Designing a helical minibinder against a colicin D immunity protein domain

A surface that mixes carboxylates with nonpolar side chains poses a chemical problem: a binder has to cover the nonpolar parts while compensating any charged group it strips of water. The site here was such a surface, mostly helical, on a colicin D immunity protein domain-containing protein from Eubacteriales. None of these binders was made or assayed, and all structures and binding effects are predictions.

Target sequence, possibly a single domain of the protein: MNELQNILWRIAEFLGDEAAKENDLSLWLEFFICENYETISAISADIARFLNDDIVDICEQTEPGLEGTQFRKQIADAYYKLLEMVKRVNDANAHQ

Starting binder, 64 residues: SQEIKDVAILKPILKALFAKALERDGEITESSTNEVAAVYRAIRRGHKAGKIDLKEALEDVINN

Predicted complex (target, then binder):
Amino acid sequence: MNELQNILWRIAEFLGDEAAKENDLSLWLEFFICENYETISAISADIARFLNDDIVDICEQTEPGLEGTQFRKQIADAYYKLLEMVKRVNDANAHQ
Amino acid sequence: SQEIKDVAILKPILKALFAKALERDGEITESSTNEVAAVYRAIRRGHKAGKIDLKEALEDVINN
């Protein structure tokens, strides 16, 4: 499972669990994207920028113990955009 | 690109922040993770605002 699949899996797990804490996902995402940025960028520079700019900016709104923010809605919207980007990368690779 | 160069410095900053928390507390907890995240975000935001040099921030974290 590559780094992108790990990100997609972790976000999907959060979206399917109404009890999951916003801050737990947000910190994991921000740190995981930082640690794996070079590897992700090698797969797709556009995906790496989207993760580091758009998704990380969403993540930075969370605080320990704070729930009911716009995070869940915003991360869901970003998740579907990410799925489209990954599909386009996979489609491009399949035609090579 | 500039993002790759920035992340290349942000990554050791994050590692150093966790190392300092571990040295202070003997373990990494939810509380120490939240503390590291707050400092990391402040550094990242300060850099995006043109107020923080990442190499200087790294040296500050390492030396304190």
């Amino acid at each position: 499972m590559n780094e992108l699949q790990n990100i997609l899996w972790r976000i999907a797990e959060f979206l399917g669990d109404e009890a999951a804490k916003e801050n737990d996902l947000s910190l994991w995402l921000e740190f995981f994207i930082c640690e794996n940025y070079e590897t992700i960028s090698a797969i797709s520079a556009d995906i790496a920028r989207f993760l580091n700019d758009d998704i990380v900016d969403i993540c930075e709104q969370t605080e320990p113990g704070l729930e009911g923010t716009q995070f869940r809605k915003q991360i869901a919207d970003a998740y579907y955009k990410l799925l489209e980007m990954v599909k386009r990368v996979n489609d491009a690779n399949a035609h090579q | 690109s500039q993002e790759i160069k920035d992340v290349a410095i942000l990554k050791p900053i994050l590692k150093a922040l966790f190392a300092k928390a571990l040295e202070r507390d003997g373990e990494i907890t939810e509380s120490s993770t939240n503390e590291v995240a707050a400092v990391y975000r402040a550094i990242r935001r300060g850099h995006k605002a043109g107020k923080i040099d990442l190499k200087e921030a790294l040296e500050d974290v390492i030396n304190n």

In the starting model, the binder's first helix lay along target F31, C34, E35 and Y37. Its second helix ran from target N23 and L27 across to the acidic E30, D57 and E60. Each design was made from the running best and compared with it.

1. The binder received L to K at position 22 and S to K at position 31. Predicted binding was stronger, and this became the running best. Neither position, in the first and second helix respectively, touched the target steadily before or after. Extra positive charge may have suited the acidic target at a distance, but no direct contact explained the gain.

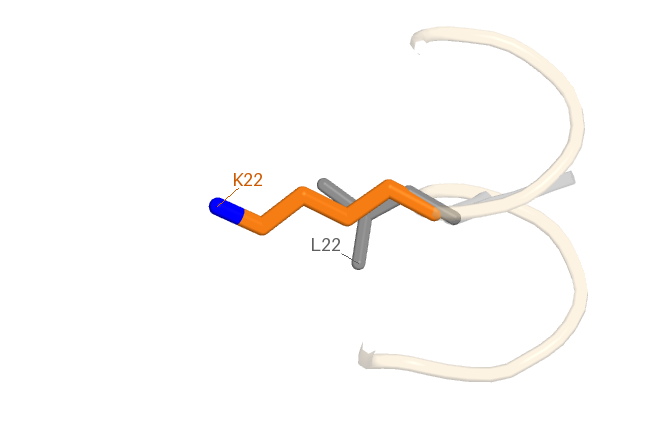
Close-up of L to K at position 22, with the old side chain gray and the new one orange; target residues, blue in these close-ups, are too distant to appear here. In every panel, a dashed line is a polar contact in that particular model; the description keeps to bonds found in a majority of the models.

2. The second helix took Y to F at position 40 and R to F at position 44. This design was far less likely to bind, by the model, and was dropped. Binder Y40 had rested against target E30 and C34. Binder R44 had formed salt bridges with target D57 and E60, lain against V56 and hydrogen-bonded to the backbone of N52. The variant could not be placed reliably, plausibly because phenylalanine offers neither charge nor hydrogen bonds.

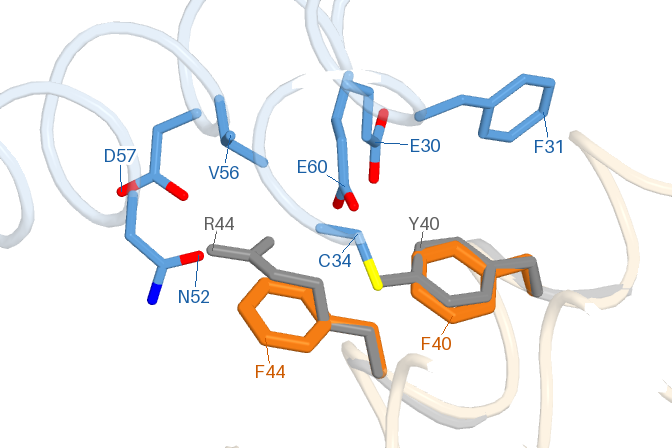
Y to F at position 40 and R to F at position 44, overlaid on the earlier pose, with target E30, C34, N52, V56, D57 and E60.

3. Changing I to L at position 4 and Y to E at position 40 was predicted to impair binding severely, and neither change was kept. Binder L4, in the first helix, touched target E38 as well as Y37. Binder E40 gave up the tyrosine's packing and put a negative charge beside target E30, while binder R44 lost its salt bridge to target D57. Repulsion and lost packing at position 40 seemed the likelier cause.

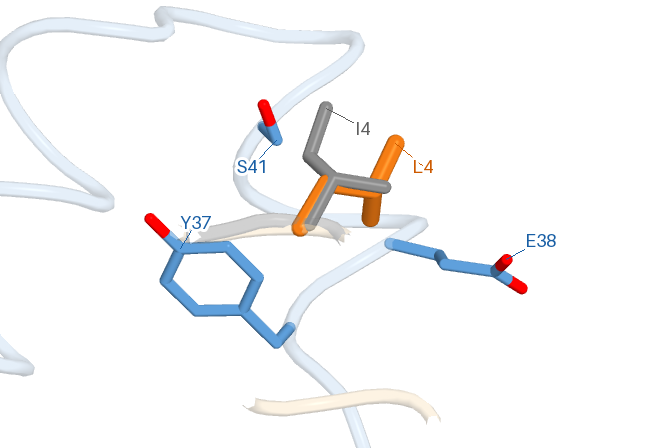
I to L at position 4, beside target Y37, E38 and S41.

4. The second helix received N to E at position 34, R to I at position 41 and R to L at position 45. The result scored far below the running best in the model and was discarded. Binder N34 had hydrogen-bonded to target N23, and binder R45 had paired with target E60. Binder R41 had bridged to target E30 and hydrogen-bonded to S26 and the backbones of C59 and T62. No dependable pose remained, perhaps because an acidic surface now faced fewer cations and an added carboxylate.

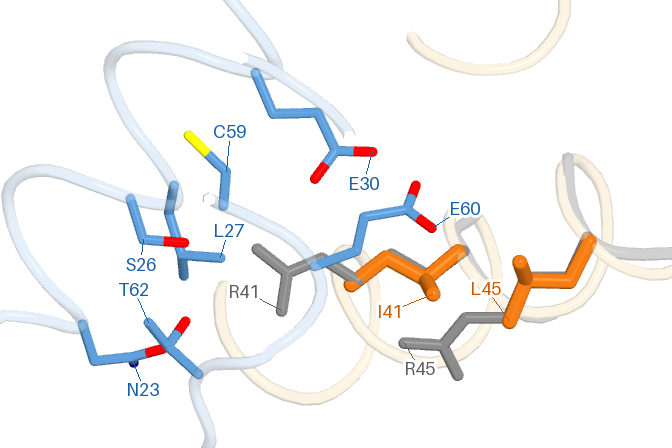
R to I at position 41 and R to L at position 45, overlaid on the earlier pose, near target S26, E30, C59, E60 and T62.

5. With K to R at position 15 and K to E at position 31, predicted binding was essentially unchanged, so the running best stayed. Binder K15, in the first helix, had only grazed target E35, whereas R15 formed a salt bridge with it. Position 31 still made no lasting contact. The new ion pair may have been worth little, or the charge reversal may have offset it.

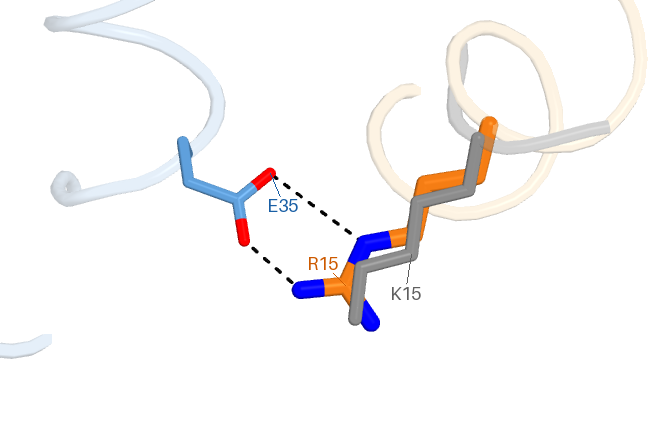
K to R at position 15, with target E35.

6. The changes were I to L at position 4, V to T at position 39 and I to V at position 52. This design outperformed the running best in silico and replaced it. Binder L4 again reached target E38 alongside Y37, although binder V7 lost contact with target C34. Binder positions 39, in the second helix, and 52, in a loop, stayed clear of the target. No one change could be credited, but leucine's presence here strengthened the case against E40 in design 3.

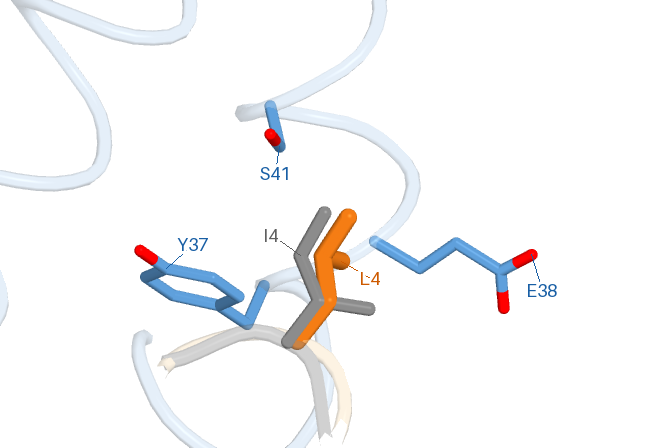
I to L at position 4, with target Y37, E38 and S41.

7. In the first helix, P to E at position 12 was combined with K to H at position 15. The model rated this design more likely to bind, and both changes were carried forward. Binder K15, which in the running best formed a salt bridge with target E35, gave way to a histidine that hydrogen-bonded to it. Position 12 had no steady contact in either form. Proline lacks the backbone NH that a helix uses, so removing it may have steadied the fold, though the two effects were not separated.

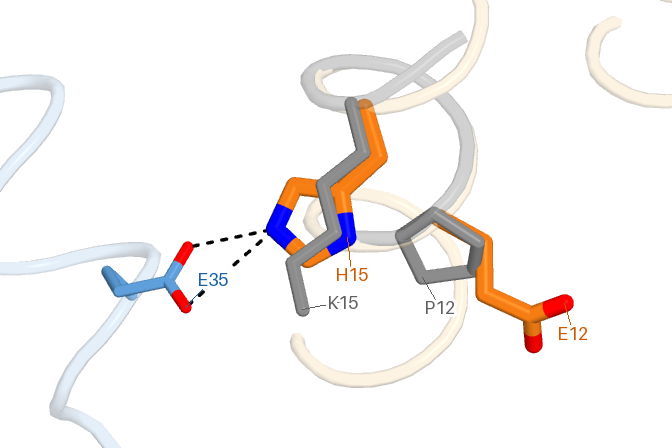
P to E at position 12 and K to H at position 15, with target E35.

8. Next came R to Y at position 41 and R to L at position 44. Predicted binding was much weaker, and the pair was dropped. The binder's arginines had linked it to target E30, D57 and E60 and to nearby backbone; without them the model found no convincing arrangement. Tyrosine can donate a hydrogen bond, but neither replacement could balance the target's charge.

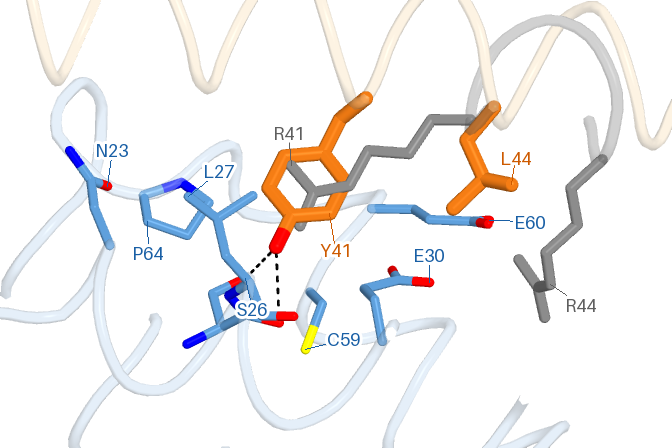
R to Y at position 41 and R to L at position 44, with target S26, E30, C59 and E60 among the residues drawn.

9. The first helix took L to F at position 14 and H to Y at position 15. This design underperformed badly in silico and was not kept. Binder F14 retained leucine's contacts with target F31 and C34 and added E30, while binder Y15 still hydrogen-bonded to target E35 and also met F31. Elsewhere, binder K11 lost its salt bridge to target E35, binder A37 left target F31, and binder Y40 left target E30. The larger rings may have crowded their neighbours out of place.

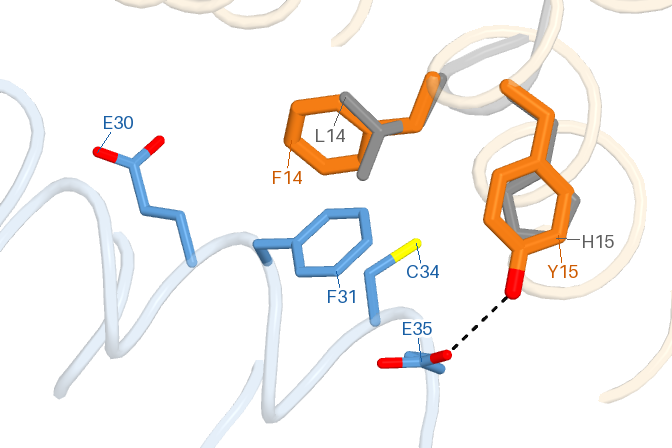
L to F at position 14 and H to Y at position 15, with target E30, F31, C34 and E35.

10. Together, L to I at position 4 and R to Y at position 44 were predicted to impair binding greatly, leaving the running best in place. Binder I4 only brushed target Y37 and E38. Binder Y44 kept arginine's backbone hydrogen bond to target N52 and its packing against V56 and E60, but lost the salt bridges to D57 and E60. Binder N34 also let go of target N23. The result suggested that filling the space at position 44 was insufficient without the charge.

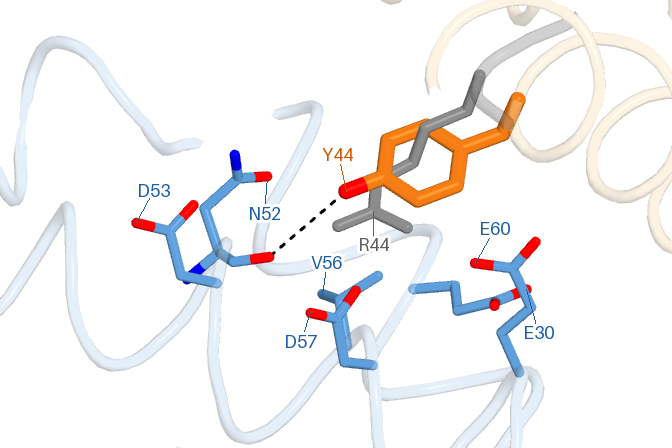
R to Y at position 44, with target N52, V56, D57 and E60 among its neighbours.

11. The design with R to N at position 41 and R to K at position 44 was much less likely to bind, by the model, and was set aside. The binder arginines' network around target E30, D57 and E60 gave way to an uncertain pose. Asparagine is short and neutral, and lysine keeps the charge but lacks arginine's broad hydrogen-bonding head. Either shortfall could have mattered.

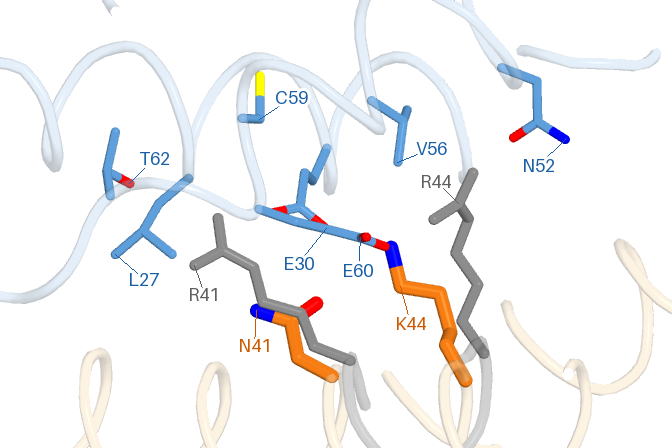
R to N at position 41 and R to K at position 44, near target E30, N52, V56, C59, E60 and T62.

12. After A to S at position 37 and R to A at position 44, predicted binding was far weaker, and neither was retained. Binder A37, in the second helix, had nestled against target L27 and F31, a nonpolar spot probably ill suited to a hydroxyl. Alanine at position 44 was too short and uncharged to replace the links to target D57 and E60. The variant had no reliable placement from which to apportion the loss.

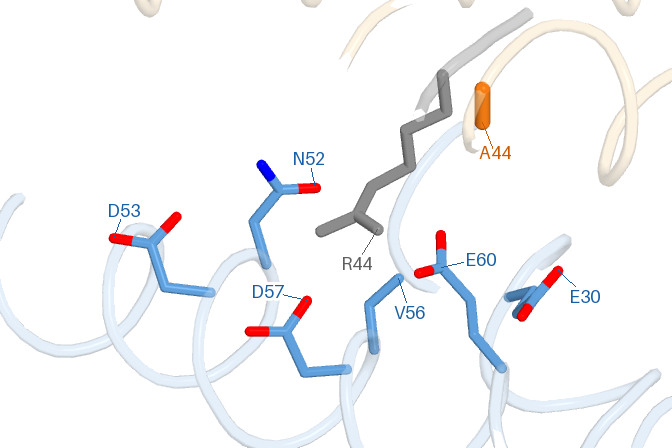
R to A at position 44, with target E30, N52, D53, V56, D57 and E60.

13. Y to L at position 40 was paired with R to S at position 44. The model scored this far below the running best, which was kept. The changes removed the binder's ring from target E30 and C34 and its cation from target D57 and E60, and the pose became indeterminate. A small neutral hydroxyl was presumably a poor substitute for arginine's reach and charge.

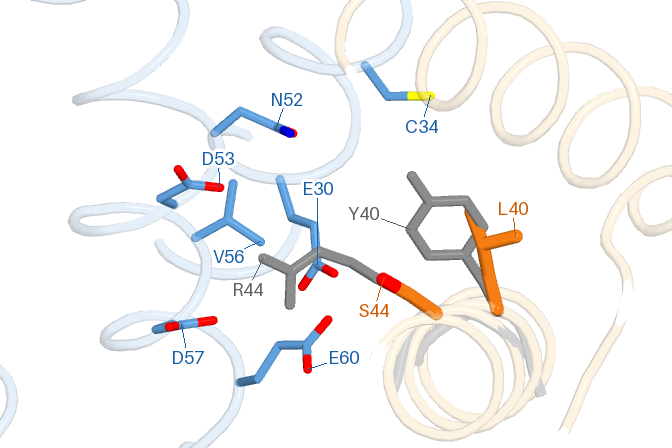
Y to L at position 40 and R to S at position 44, overlaid on the earlier pose, with target E30, C34, N52, V56, D57 and E60.

14. Changing L to H at position 4 and R to H at position 44 was predicted to impair binding sharply, and the design was dropped. Binder H4 stayed against target Y37 and E38 and gained a hydrogen bond to S41. Binder H44, shorter than arginine and mostly neutral, held only a hydrogen bond to target E60. Binder K48 picked up a salt bridge to that glutamate, while binder L14 left target C34. The new polar contacts apparently could not make up for these losses.

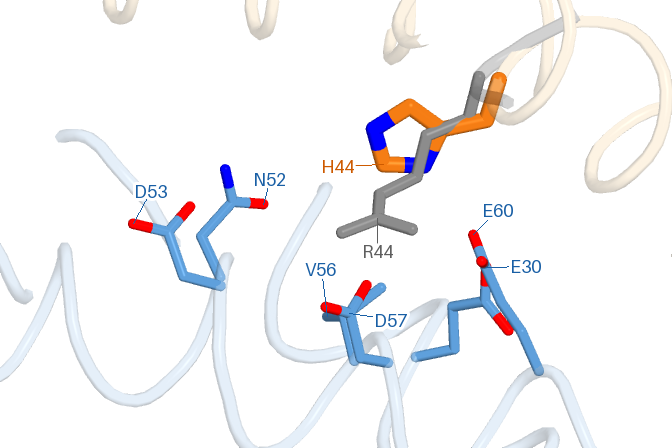
R to H at position 44, with target E30, N52, D53, V56, D57 and E60.

15. The second helix received N to M at position 34 and Y to N at position 40. This design underperformed the running best in silico and was not carried forward. Binder M34 still touched target P64 but lost the hydrogen bond to N23, and binder N40 no longer reached target E30 or C34. Binder A37 slipped off target L27, and binder R44 lost target V56 and D57. The tyrosine may have helped to seat its neighbours, although the methionine could also have contributed.

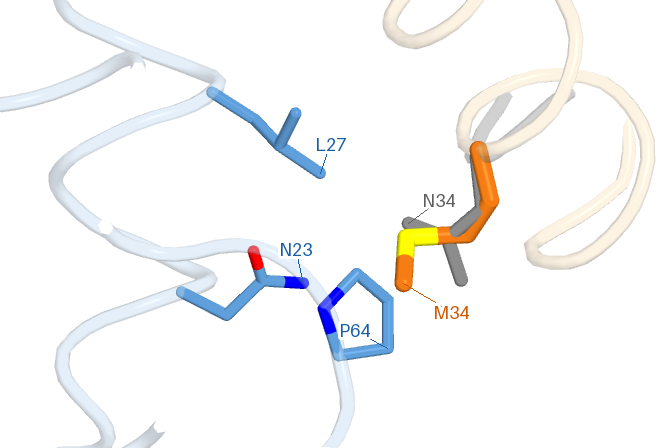
N to M at position 34, with target N23, L27 and P64.

16. The changes L to I at position 4 and T to V at position 39 left predicted binding about level, and the running best stood. Binder I4 lay against target Y37 and E38, as leucine had, and also S41; position 39 remained out of contact. Either aliphatic residue therefore seemed acceptable at position 4. That pointed to Y44 as the main liability in design 10 and cast doubt on leucine as the source of the gain in design 6.

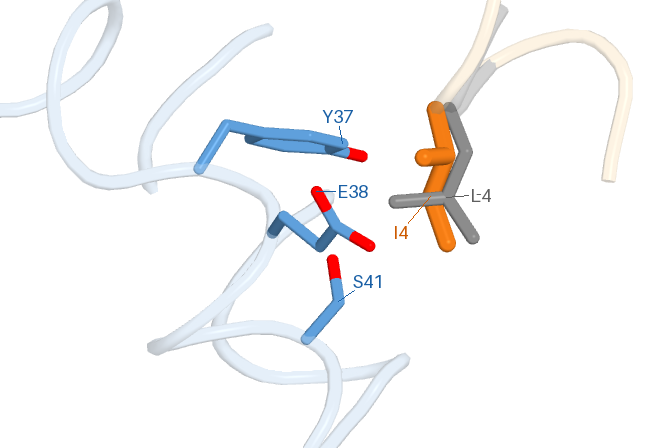
L to I at position 4, with target Y37, E38 and S41.

The overall best was design 7, which accumulated L4, E12, H15, K22, K31, T39 and V52. Its predicted binding was far stronger than the starting binder's, and its interface was modelled with confidence.

Final binder sequence: SQELKDVAILKEILHALFAKAKERDGEITEKSTNEVAATYRAIRRGHKAGKVDLKEALEDVINN

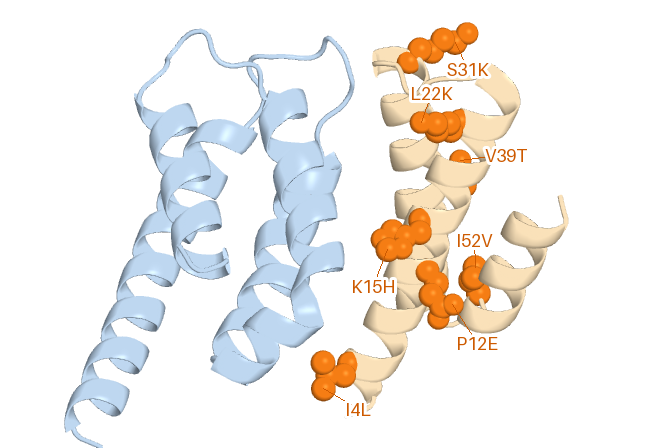
The final complex, with the target pale blue, the binder pale orange and the side chains that differ from the start as orange spheres.

For this target, the predictions favored arginine at binder positions 41 and 44, reaching target E30, D57, E60 and the surrounding backbone, with binder R45 and K48 supplying further salt bridges. Every design that replaced R41 or R44 had much weaker predicted binding, although each also carried another change. The favored nonpolar contacts were binder Y40 against target E30 and C34, a small A37 against target L27 and F31, and binder L14 and F18 against target F31. Leucine or isoleucine suited binder position 4, beside target Y37. Polar partners completed the interface: binder N34 for target N23, and binder K11 and H15 for target E35.

The predictions argued against an acidic or much smaller residue at binder position 40, against enlarging positions 14 and 15 together, and against giving up the central arginines. The predicted gains all left that core intact, and most of the changes behind them lay outside direct contact with the target.